Fitting an antibody to argininosuccinate lyase

How do you hold a protein surface that is greasy in one place and charged right next door? This site mixes strands and loops, with hydrophobic side chains, acids, lysines and exposed backbone close together. Whatever covers it must displace water while supplying partners for the polar groups it buries. Our target is argininosuccinate lyase from an Ignavibacteria bacterium, possibly just one domain of it, and our binder is an antibody Fv. Every structure and binding outcome here is computed, not measured.

Target sequence: MKKAFYLAVFAVLFFAASQEVSAQAAQDFTLVNQTGVSIYQLHVSPSDTKMWGDDVLASGVLNSGTQTGIVFSPANEVCLYDIKVTDKDGSSLYWTGVDLCKYAEITLYYDFDKAEGTATFK

Starting antibody: VH: EVQLVESGGGLVQPGRSLRLSCAASGFKSFGQPMHWARQVPGKGLEWVSGIIGSGATKEYADSVKGRFAMSRDNAKNSLYLEMNSLRTEDTALYYCAKLEEGEFGGNYFYMAVWGQGTTVTVSS VL: DIQMTQSPSSLSASVGDRVTITCRASQSVSGSLSWYQQKPGKAPKLLINSASYLQSGVPPWFSGSGSGTDFTLTISSLQPEDFATYYCQQTLHYPFTFGQGTKVEIK

Computed backbone of the complex, before any changes:
């Protein structure tokens, strides 16, 4: 018997937050794309499931130099997540075991010469 | 269609060094995840090394760790394997392969596209 | 390191035979198991990913099953082009180890 994953993750435009604050899950974070590459798919899944859920961006694109809020609903006790980003060509980068209970902002970089992605966590 | 071409193999004496190249065709967005495997003539396959995840993490089989090093030149869409302190047991046909994600059920990767290989012979 | 043990190491079969090859992992690899076909002088070709999912273009008489430690590749009706060596590989834990191979020969 397999339980369905019920992680509801939403991309949210960041510009409109001055007076409206919704309740946040501990795992809510901002993803900042500084890779130089547009991100066409984003997957965020608990590290222990070994499964990617649905594309969080749906039909959207996270362009380089932009950011999006990732909102968890309902809240849960899982802190460690794997994060995968996919470009228009279907190539992906991923980071495993990211503690979303500790970090609220993840910035992604990419070194084209070495084909290496890096991330900062705040 | 992705195609991989290995080169740089040859005959070398033990203790010497050799650099293998794997040239790939493809787009120049994120780099392709590529791994090395080898096969001693008449024997089975052995995984050697790979670049995973974000591209910064590199893994190696214990038999080559500390002696082999990978690098990429994304402008040339090429993966390199620097092989130092070569031993006779490193004699093999060396393949590069592109990893792809498996079908439903995980974030697992599989060696989906293979080159034809380049031969390394280490003998005195 | 996770050891992958294939059985048998070789077998002889006729066209039309059902062929079964097993692969046992020394510890659980969950579903992270692939099967490859290799013909003499050629590079390996991925047949099955994730234990049971056929790659595009792989004939429908190939199938895979299993999870955890015990996996099976089945060729339900062996064709002339299926005489080859078959390898399993786990890709859950580094190093990504292969089985020793199973050579399928014409009887």
């Amino acid at each position: 018997m397999k339980k369905a994953f019920y992680l509801a993750v939403f991309a949210v435009l960041f510009f409109a937050a001055s007076q409206e604050v919704s309740a946040q899950a501990a795992q809510d974070f901002t993803l900042v794309n500084q890779t130089g590459v547009s991100i066409y798919q984003l997957h965020v899944s608990p590290s222990d499931t070994k499964m990617w859920g649905d594309d969080v961006l749906a039909s959207g694109v996270l362009n380089s130099g932009t950011q999006t809020g990732i909102v968890f609903s309902p809240a849960n006790e899982v802190c460690l997540y794997d994060i995968k980003v996919t470009d228009k060509d279907g190539s992906s980068l991923y980071w495993t075991g990211v503690d979303l209970c500790k970090y609220a902002e993840i910035t992604l970089y990419y070194d084209f010469d070495k084909a290496e992605g890096t991330a900062t966590f705040k | 269609e992705v195609q991989l071409v290995e080169s740089g193999g040859g005959l070398v004496q033990p203790g010497r060094s050799l650099r293998l190249s794997c040239a790939a065709s493809g787009f120049k967005s994120f780099g392709q995840p590529m791994h090395w495997a080898r096969q001693v003539p008449g024997k089975g396959l052995e995984w050697v090394s790979g670049i995973i995840g974000s591209g910064a993490t590199k893994e190696y089989a214990d038999s080559v760790k500390g002696r082999f090093a990978m690098s990429r030149d994304n402008a040339k869409n090429s993966l390199y394997l620097e092989m130092n302190s070569l031993r006779t047991e490193d004699t093999a046909l060396y393949y590069c392969a592109k990893l792809e994600e498996g079908e439903f059920g995980g974030n697992y990767f599989y060696m989906a596209v293979w080159g034809q290989g380049t031969t390394v012979t280490v003998s005195s | 390191d996770i050891q992958m043990t294939q059985s048998p190491s070789s077998l002889s079969a006729s066209v039309g035979d059902r062929v079964t090859i097993t692969c046992r992992a020394s510890q659980s690899v969950s579903g992270s198991l692939s099967w490859y076909q290799q013909k003499p002088g050629k590079a390996p070709k991925l047949l099955i990913n994730s234990a049971s999912y056929l790659q595009s273009g792989v004939p429908p008489w190939f199938s895979g099953s299993g999870s955890g430690t015990d996996f099976t590749l089945t060729i339900s009706s062996l064709q002339p082009e299926d005489f080859a060596t078959y390898y399993c590989q786990q890709t859950l834990h580094y190093p990504f180890t292969f089985g020793q191979g199973t050579k399928v020969e014409i009887k």

Numbering runs sequentially along each chain. At the outset, the heavy chain makes the contacts. In CDR-H1, Phe30 lies against target Val37, Val85, Leu93, Tyr110 and their polar neighbors. CDR-H2 pairs with the backbone of target Tyr94 and Gly117, and CDR-H3 reaches target Lys50, Trp52, Asp82 and Lys84. This is our first lead, and each mutant is built on the current lead.

Mutant 1. We begin with heavy-chain Lys28 to Arg, Phe30 to Tyr, Gly106 to Val and Tyr108 to Asn. This variant is predicted to bind less avidly than the current lead. It has no reliable placement on the target. Phe30's pocket may resent an added hydroxyl, and Asn108 offers less surface than the tyrosine that lay against target Lys50, but we cannot separate the causes. We keep the lead.

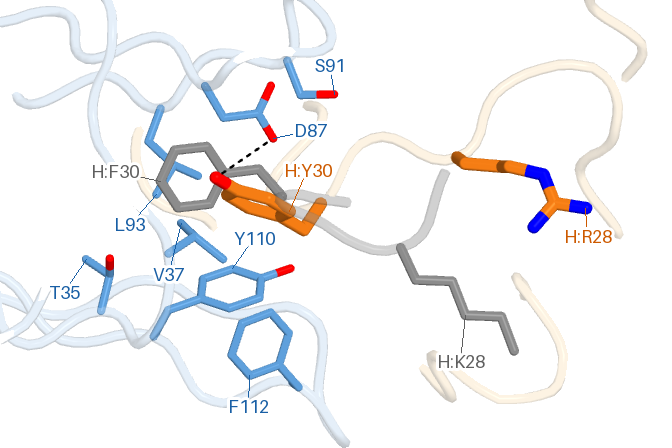
Heavy-chain Phe30 to Tyr and Lys28 to Arg near target Val37, Asp87, Leu93 and Tyr110, with old side chains gray, new ones orange and target residues blue. Here and below, any dashes link polar atoms that lie close in one sampled model; the description keeps to bonds found in a majority of the models.

Mutant 2. With heavy-chain Ser54 to Val introduced, predicted affinity falls sharply, and we set it aside. The serine pairs backbones with target Tyr94 and Gly117 and rests against Trp95. The valine version finds no convincing arrangement. Perhaps a side chain that branches so near the backbone suits this loop poorly.

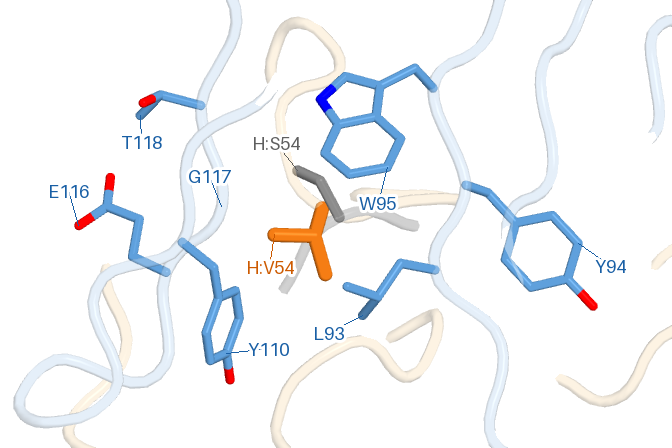
Heavy-chain Ser54 to Val beside target Tyr94, Trp95 and Gly117.

Mutant 3. Applied to the current lead, heavy-chain Gly105 to Arg is predicted to strongly disfavor binding. The glycine only grazes target Lys50 and Met51, and with arginine the docking becomes uncertain. A positive charge may be unwelcome at this particular spot, between a lysine and a methionine. The lead stands.

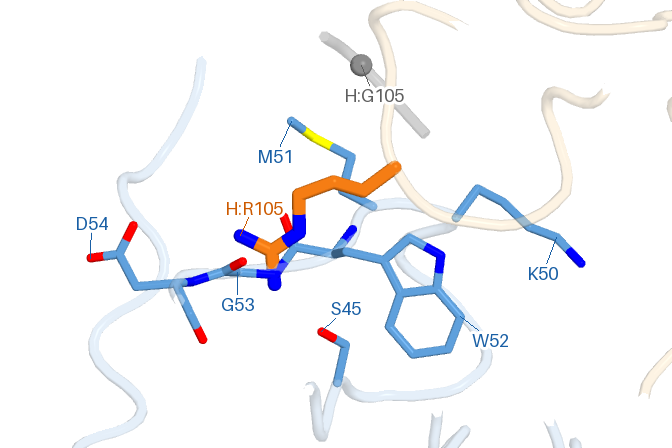
Heavy-chain Gly105 to Arg, laid onto the earlier pose, near target Lys50, Met51 and Trp52.

Mutant 4. Now take heavy-chain Phe30 to His, Gly53 to Ser, Gly55 to Pro and Asn107 to Leu. Computed affinity falls far below the current lead's, so none is kept. No dependable complex emerges. Histidine makes the ring at position 30 more polar, proline constrains CDR-H2, and leucine cannot reproduce Asn107's hydrogen bond to target Asp82. Any of these could be responsible.

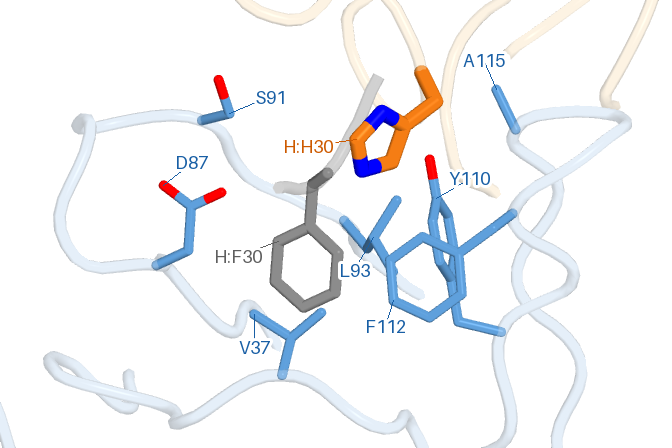
Heavy-chain Phe30 to His, laid onto the earlier pose, among target Val37, Leu93 and Tyr110.

Mutant 5. Heavy-chain Ser54 to Asn, Gly105 to Tyr and Gly106 to Lys make for a better predicted binder, our new lead. Where Gly106 only skimmed the surface, lysine runs along target Thr49 through Trp52 and forms a salt bridge with Asp82. It also hydrogen-bonds to target Ser45 and the backbone of Pro46, Thr49 and Lys50. That suits lysine's chemistry: a greasy stem with a charged tip that seeks oxygens. Tyr105 leans on target Met51, and heavy-chain Phe104 now pairs backbones with target Trp52. Asn54 gives up the serine's bonds, so those are evidently dispensable here. I suspect Lys106 contributes most, though it is not tested alone.

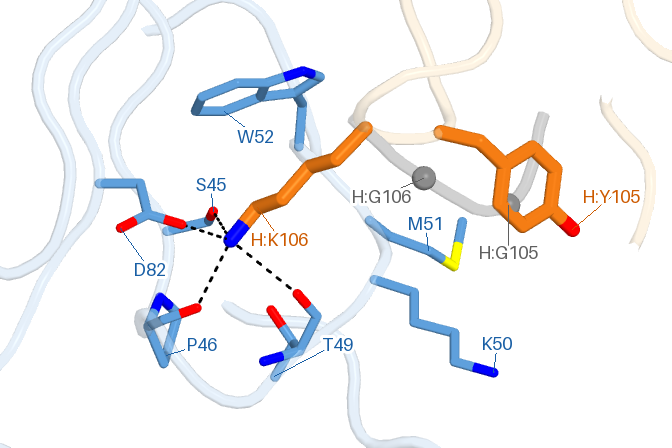
Heavy-chain Gly106 to Lys and Gly105 to Tyr with target Ser45, Lys50, Met51, Trp52 and Asp82.

Mutant 6. According to the structural model, heavy-chain Gly102 to Ser increases binding, and we carry it forward. The glycine brushes target Lys84, while the serine brushes both Lys84 and Trp52. That hardly explains the gain, although replacing a glycine may steady the loop.

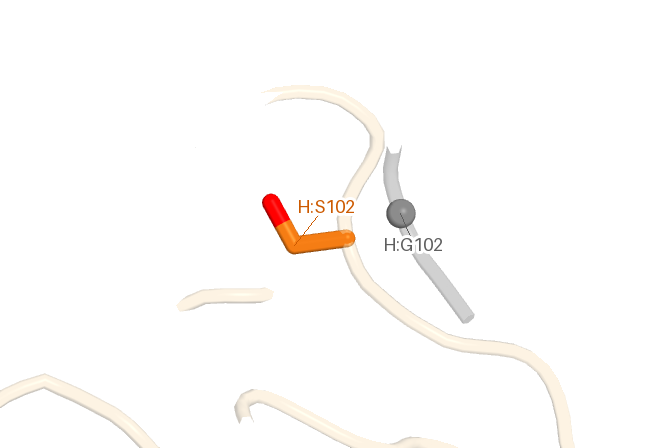
Heavy-chain Gly102 to Ser, with no target residue close enough to draw.

Mutant 7. The variant with heavy-chain Gly26 to Pro, Phe30 to Tyr and Tyr105 to Thr is expected to bind far less avidly than the current lead. Its position on the target is unresolved. Threonine has less surface to offer target Met51, proline stiffens the approach to CDR-H1, and Tyr30 again brings a hydroxyl to a largely greasy pocket. The blame cannot be divided, and we keep the lead.

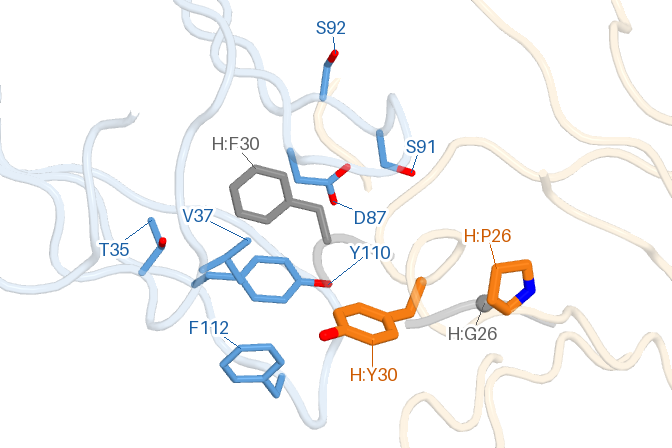
Heavy-chain Phe30 to Tyr and Gly26 to Pro, laid onto the earlier pose, near target Val37, Asp87 and Tyr110.

Mutant 8. With heavy-chain Gly31 to Leu in place, predicted affinity rises, giving us a new lead. The backbone hydrogen bond to target Tyr110 survives, another forms to Ser91, and the new side chain meets Ala115. Heavy-chain Asn54 loses contact with target Leu93, but covering hydrophobic surface that glycine left open seems worth the trade.

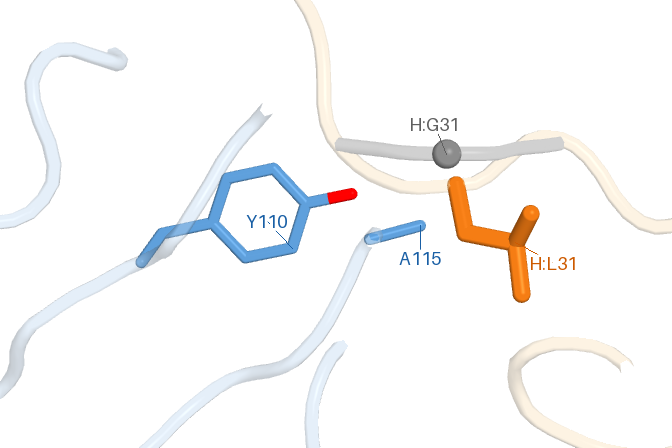
Heavy-chain Gly31 to Leu beside target Tyr110 and Ala115.

Mutant 9. Together, heavy-chain Phe27 to Ser, Phe30 to Tyr, Leu31 to Ile and Lys106 to Pro heavily disfavor binding in the prediction. We get no trustworthy complex and keep none of them. Proline has neither the charge that Lys106 offers target Asp82 nor a backbone NH to donate. That is a plausible cause, but CDR-H1 is altered too.

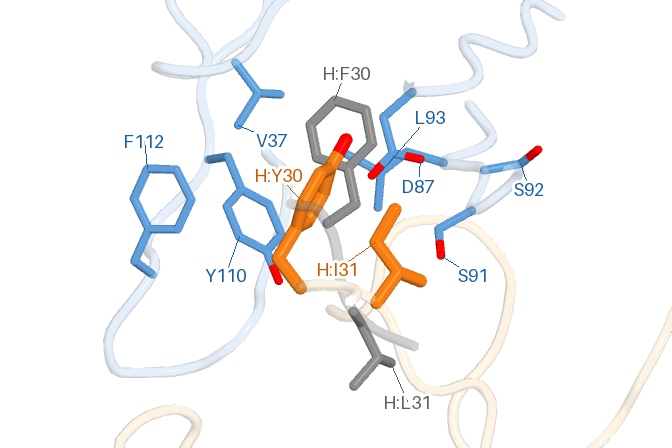
Heavy-chain Phe30 to Tyr and Leu31 to Ile near target Val37, Ser91, Leu93 and Tyr110.

Mutant 10. For heavy-chain Phe104 to Lys, computed affinity drops steeply relative to the current lead, which stays. The mutant cannot be docked with any assurance. Phe104 holds target Trp52 through its backbone, something lysine could also do, so the contacts do not account for this result.

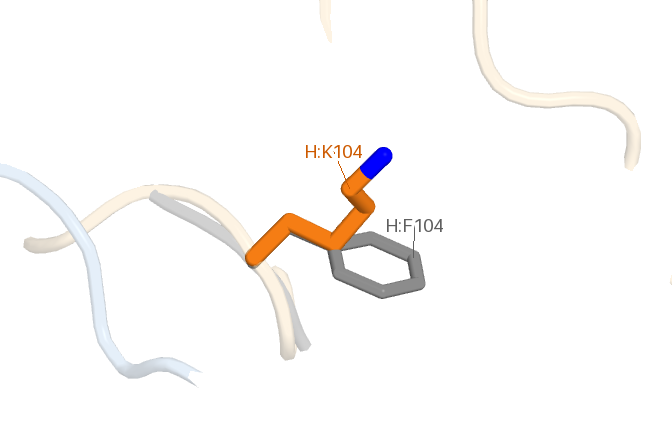
Heavy-chain Phe104 to Lys, laid onto the earlier pose, with no target residue close enough to draw.

Mutant 11. Heavy-chain Phe30 to Pro, Asn54 to Thr, Glu100 to Asp and Phe104 to Tyr make for a much worse predicted binder, and we move on without them. The binding mode is again uncertain. Proline removes the ring that spans target Val37, Leu93 and Tyr110, making it my first suspect. Notice also that Thr54 branches near the backbone, as valine does.

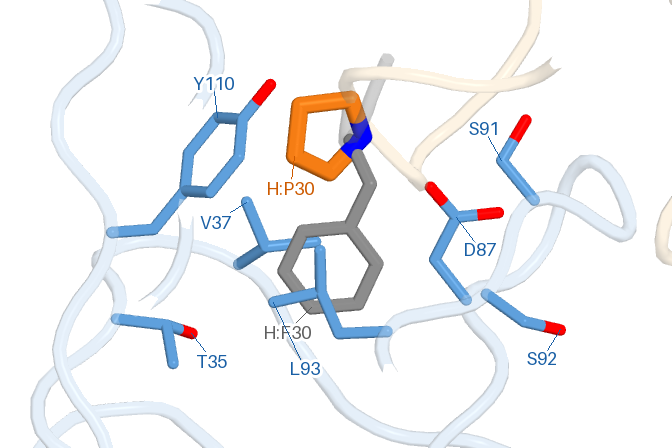
Heavy-chain Phe30 to Pro, laid onto the earlier pose, among target Val37, Val85, Leu93 and Tyr110.

Mutant 12. Next come heavy-chain Ser29 to Gly, Gly53 to Glu and Glu100 to Leu, with light-chain His93 to Lys. The model says binding increases, and this becomes the lead. Glu100 had hovered near target Asp89, acid beside acid, whereas leucine settles against target Gly90 and Ser91, possibly relieving a repulsion. Glu53 reaches target Ala115 from a position that had lost steady contact. Gly29 touches only lightly, like the serine, and light-chain Lys93 stays clear. Heavy-chain Phe27 gains contact with target Asp87 and Asp89, and the backbone bond to target Ser91 passes from heavy-chain Leu31 to Phe30. The credit belongs to the set.

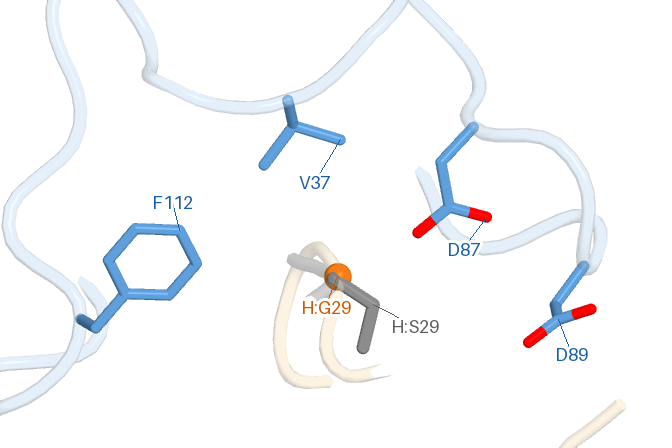
Heavy-chain Ser29 to Gly near target Val37, Asp87, Asp89 and Phe112.

Mutant 13. The variant with heavy-chain Gly29 to Tyr, Phe30 to Ile, Leu31 to Ile and Gln32 to Ile is predicted to bind far less avidly than the current lead. The antibody shifts. Ile31 finds target Leu93 and Tyr110, but Tyr29, Ile30 and Ile32 hold nothing steadily. Phe30's whole pocket is given up, along with Gln32's hydrogen bond to the backbone of target Ser92. Hydrophobicity alone is apparently no substitute for shape, and the lead stands.

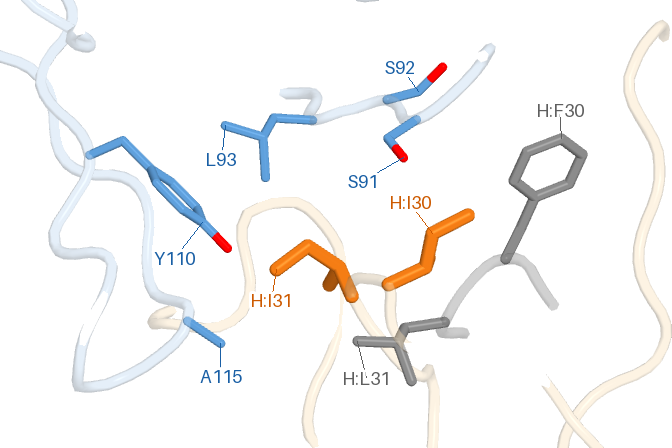
Heavy-chain Phe30 to Ile and Leu31 to Ile, with the old binder laid onto the new pose, near target Ser91, Leu93 and Tyr110.

Mutant 14. With heavy-chain Thr57 to Glu, predicted affinity holds about steady. Neither residue makes lasting contact with the target, so the added charge probably just faces water. We stay with the current lead.

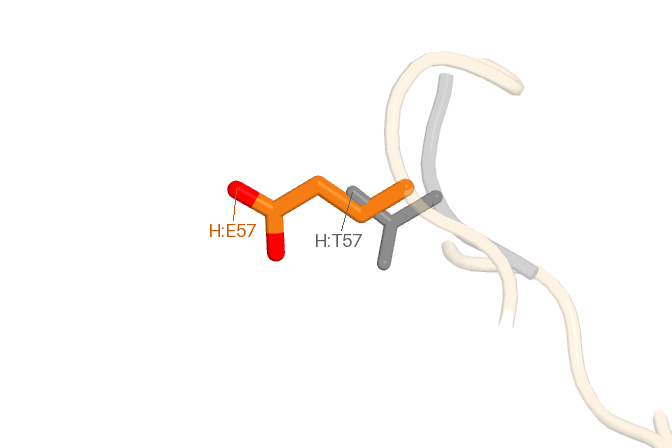
Heavy-chain Thr57 to Glu, with no target residue close enough to draw.

Mutant 15. Applied together, heavy-chain Leu31 to Phe, Thr57 to Glu, Phe104 to Lys and Phe109 to Tyr favor binding in the model, and all go forward. Phe31 keeps leucine's contact with target Ala115 and its backbone bond to Tyr110, while spreading onto Tyr110 and Phe112, natural company for an aromatic ring. The target's N-terminus also joins in: Glu57 meets its Met1, Tyr109 its Lys2 and Lys3, and heavy-chain Glu53 its Lys3. Lys104 preserves the backbone pairing with target Trp52. Remember that on their own, Lys104 was strongly unfavorable and Glu57 neutral, so context evidently matters.

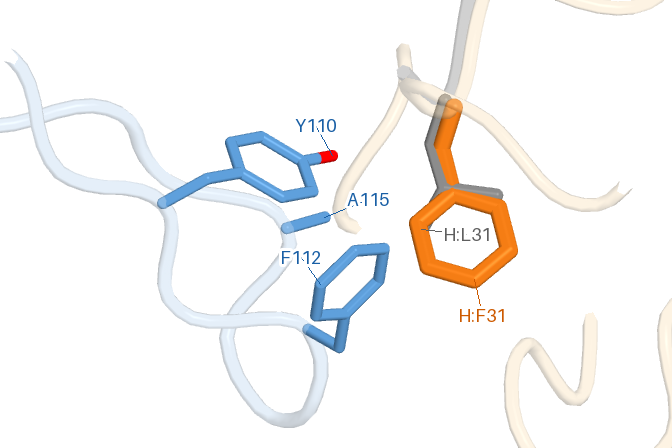
Heavy-chain Leu31 to Phe beside target Tyr110, Phe112 and Ala115.

Mutant 16. For heavy-chain Pro33 to Tyr, modelled affinity falls a long way, and the lead is unchanged. Proline rests against target Lys3. Tyrosine instead hydrogen-bonds to the backbone of target Gly53, and the antibody moves. Heavy-chain Phe31 leaves target Tyr110 and Phe112, and heavy-chain Phe30 loses its bond to target Ser91. The compact, rigid proline probably helps position both rings.

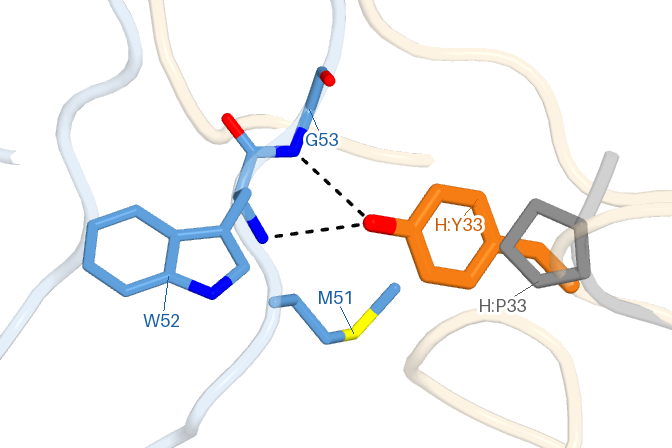
Heavy-chain Pro33 to Tyr, with the old binder laid onto the new pose, near target Met51, Trp52 and Gly53.

Mutant 17. Heavy-chain Glu53 to Gly and Tyr109 to Met, with light-chain Thr91 to Gly, make for a far worse predicted binder, which we discard. All the original residues hold the target's N-terminus: Glu53 by a salt bridge to its Lys3 and a hydrogen bond to its Ala4 backbone, Tyr109 by lying against its Lys2 and Lys3, and Thr91 by a backbone bond to its Lys2. Those contacts vanish as the antibody shifts, leaving Gly53 and Met109 just grazing target Tyr94. New contacts elsewhere apparently cannot compensate.

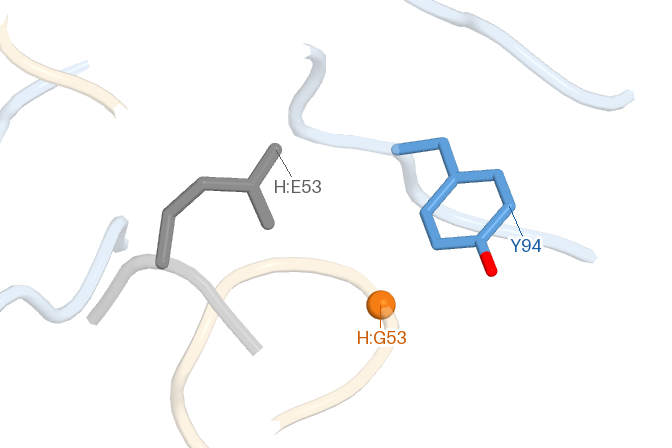
Heavy-chain Glu53 to Gly, with the old binder laid onto the new pose, near target Tyr94.

Our best design is therefore mutant 15, which also inherits the mutations of mutants 5, 6, 8 and 12. It is predicted to bind far better than the starting antibody, through a confidently modelled interface.

Final antibody: VH: EVQLVESGGGLVQPGRSLRLSCAASGFKGFFQPMHWARQVPGKGLEWVSGIIENGAEKEYADSVKGRFAMSRDNAKNSLYLEMNSLRTEDTALYYCAKLLESEKYKNYYYMAVWGQGTTVTVSS VL: DIQMTQSPSSLSASVGDRVTITCRASQSVSGSLSWYQQKPGKAPKLLINSASYLQSGVPPWFSGSGSGTDFTLTISSLQPEDFATYYCQQTLKYPFTFGQGTKVEIK

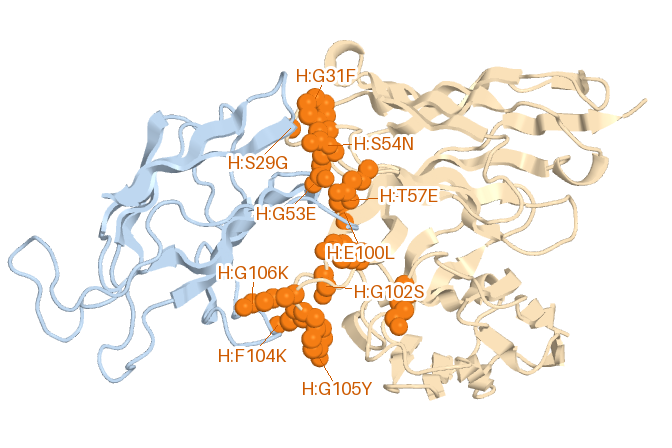
The whole final complex, with the target pale blue, the binder pale orange and side chains that differ from the start as orange spheres.

So what does this target want? The predictions favor aromatic rings in heavy-chain CDR-H1: Phe30 over target Val37, Val85 and Leu93, and Phe31 against target Tyr110, Phe112 and Ala115, followed by hydrogen-bonding Gln32 and compact Pro33. In CDR-H3, they favor a lysine at 106 reaching target Asp82, a tyrosine at 105 beside target Met51, a serine at 102, an uncharged leucine at 100, and backbone pairing between position 104 and target Trp52. They also favor holding the target's Lys2 and Lys3 with acidic heavy-chain Glu53, aromatic heavy-chain Tyr109 and the light-chain CDR-L3, though chain ends are often mobile and this contact deserves caution.

The predictions argue against valine at heavy-chain 54, arginine at 105 and tyrosine at 33, and against lysine at 104 as a lone change. Every mutant that replaces heavy-chain Phe30 also fares worse, always alongside other mutations, so the cautious choice is to leave that ring in its pocket and build around it.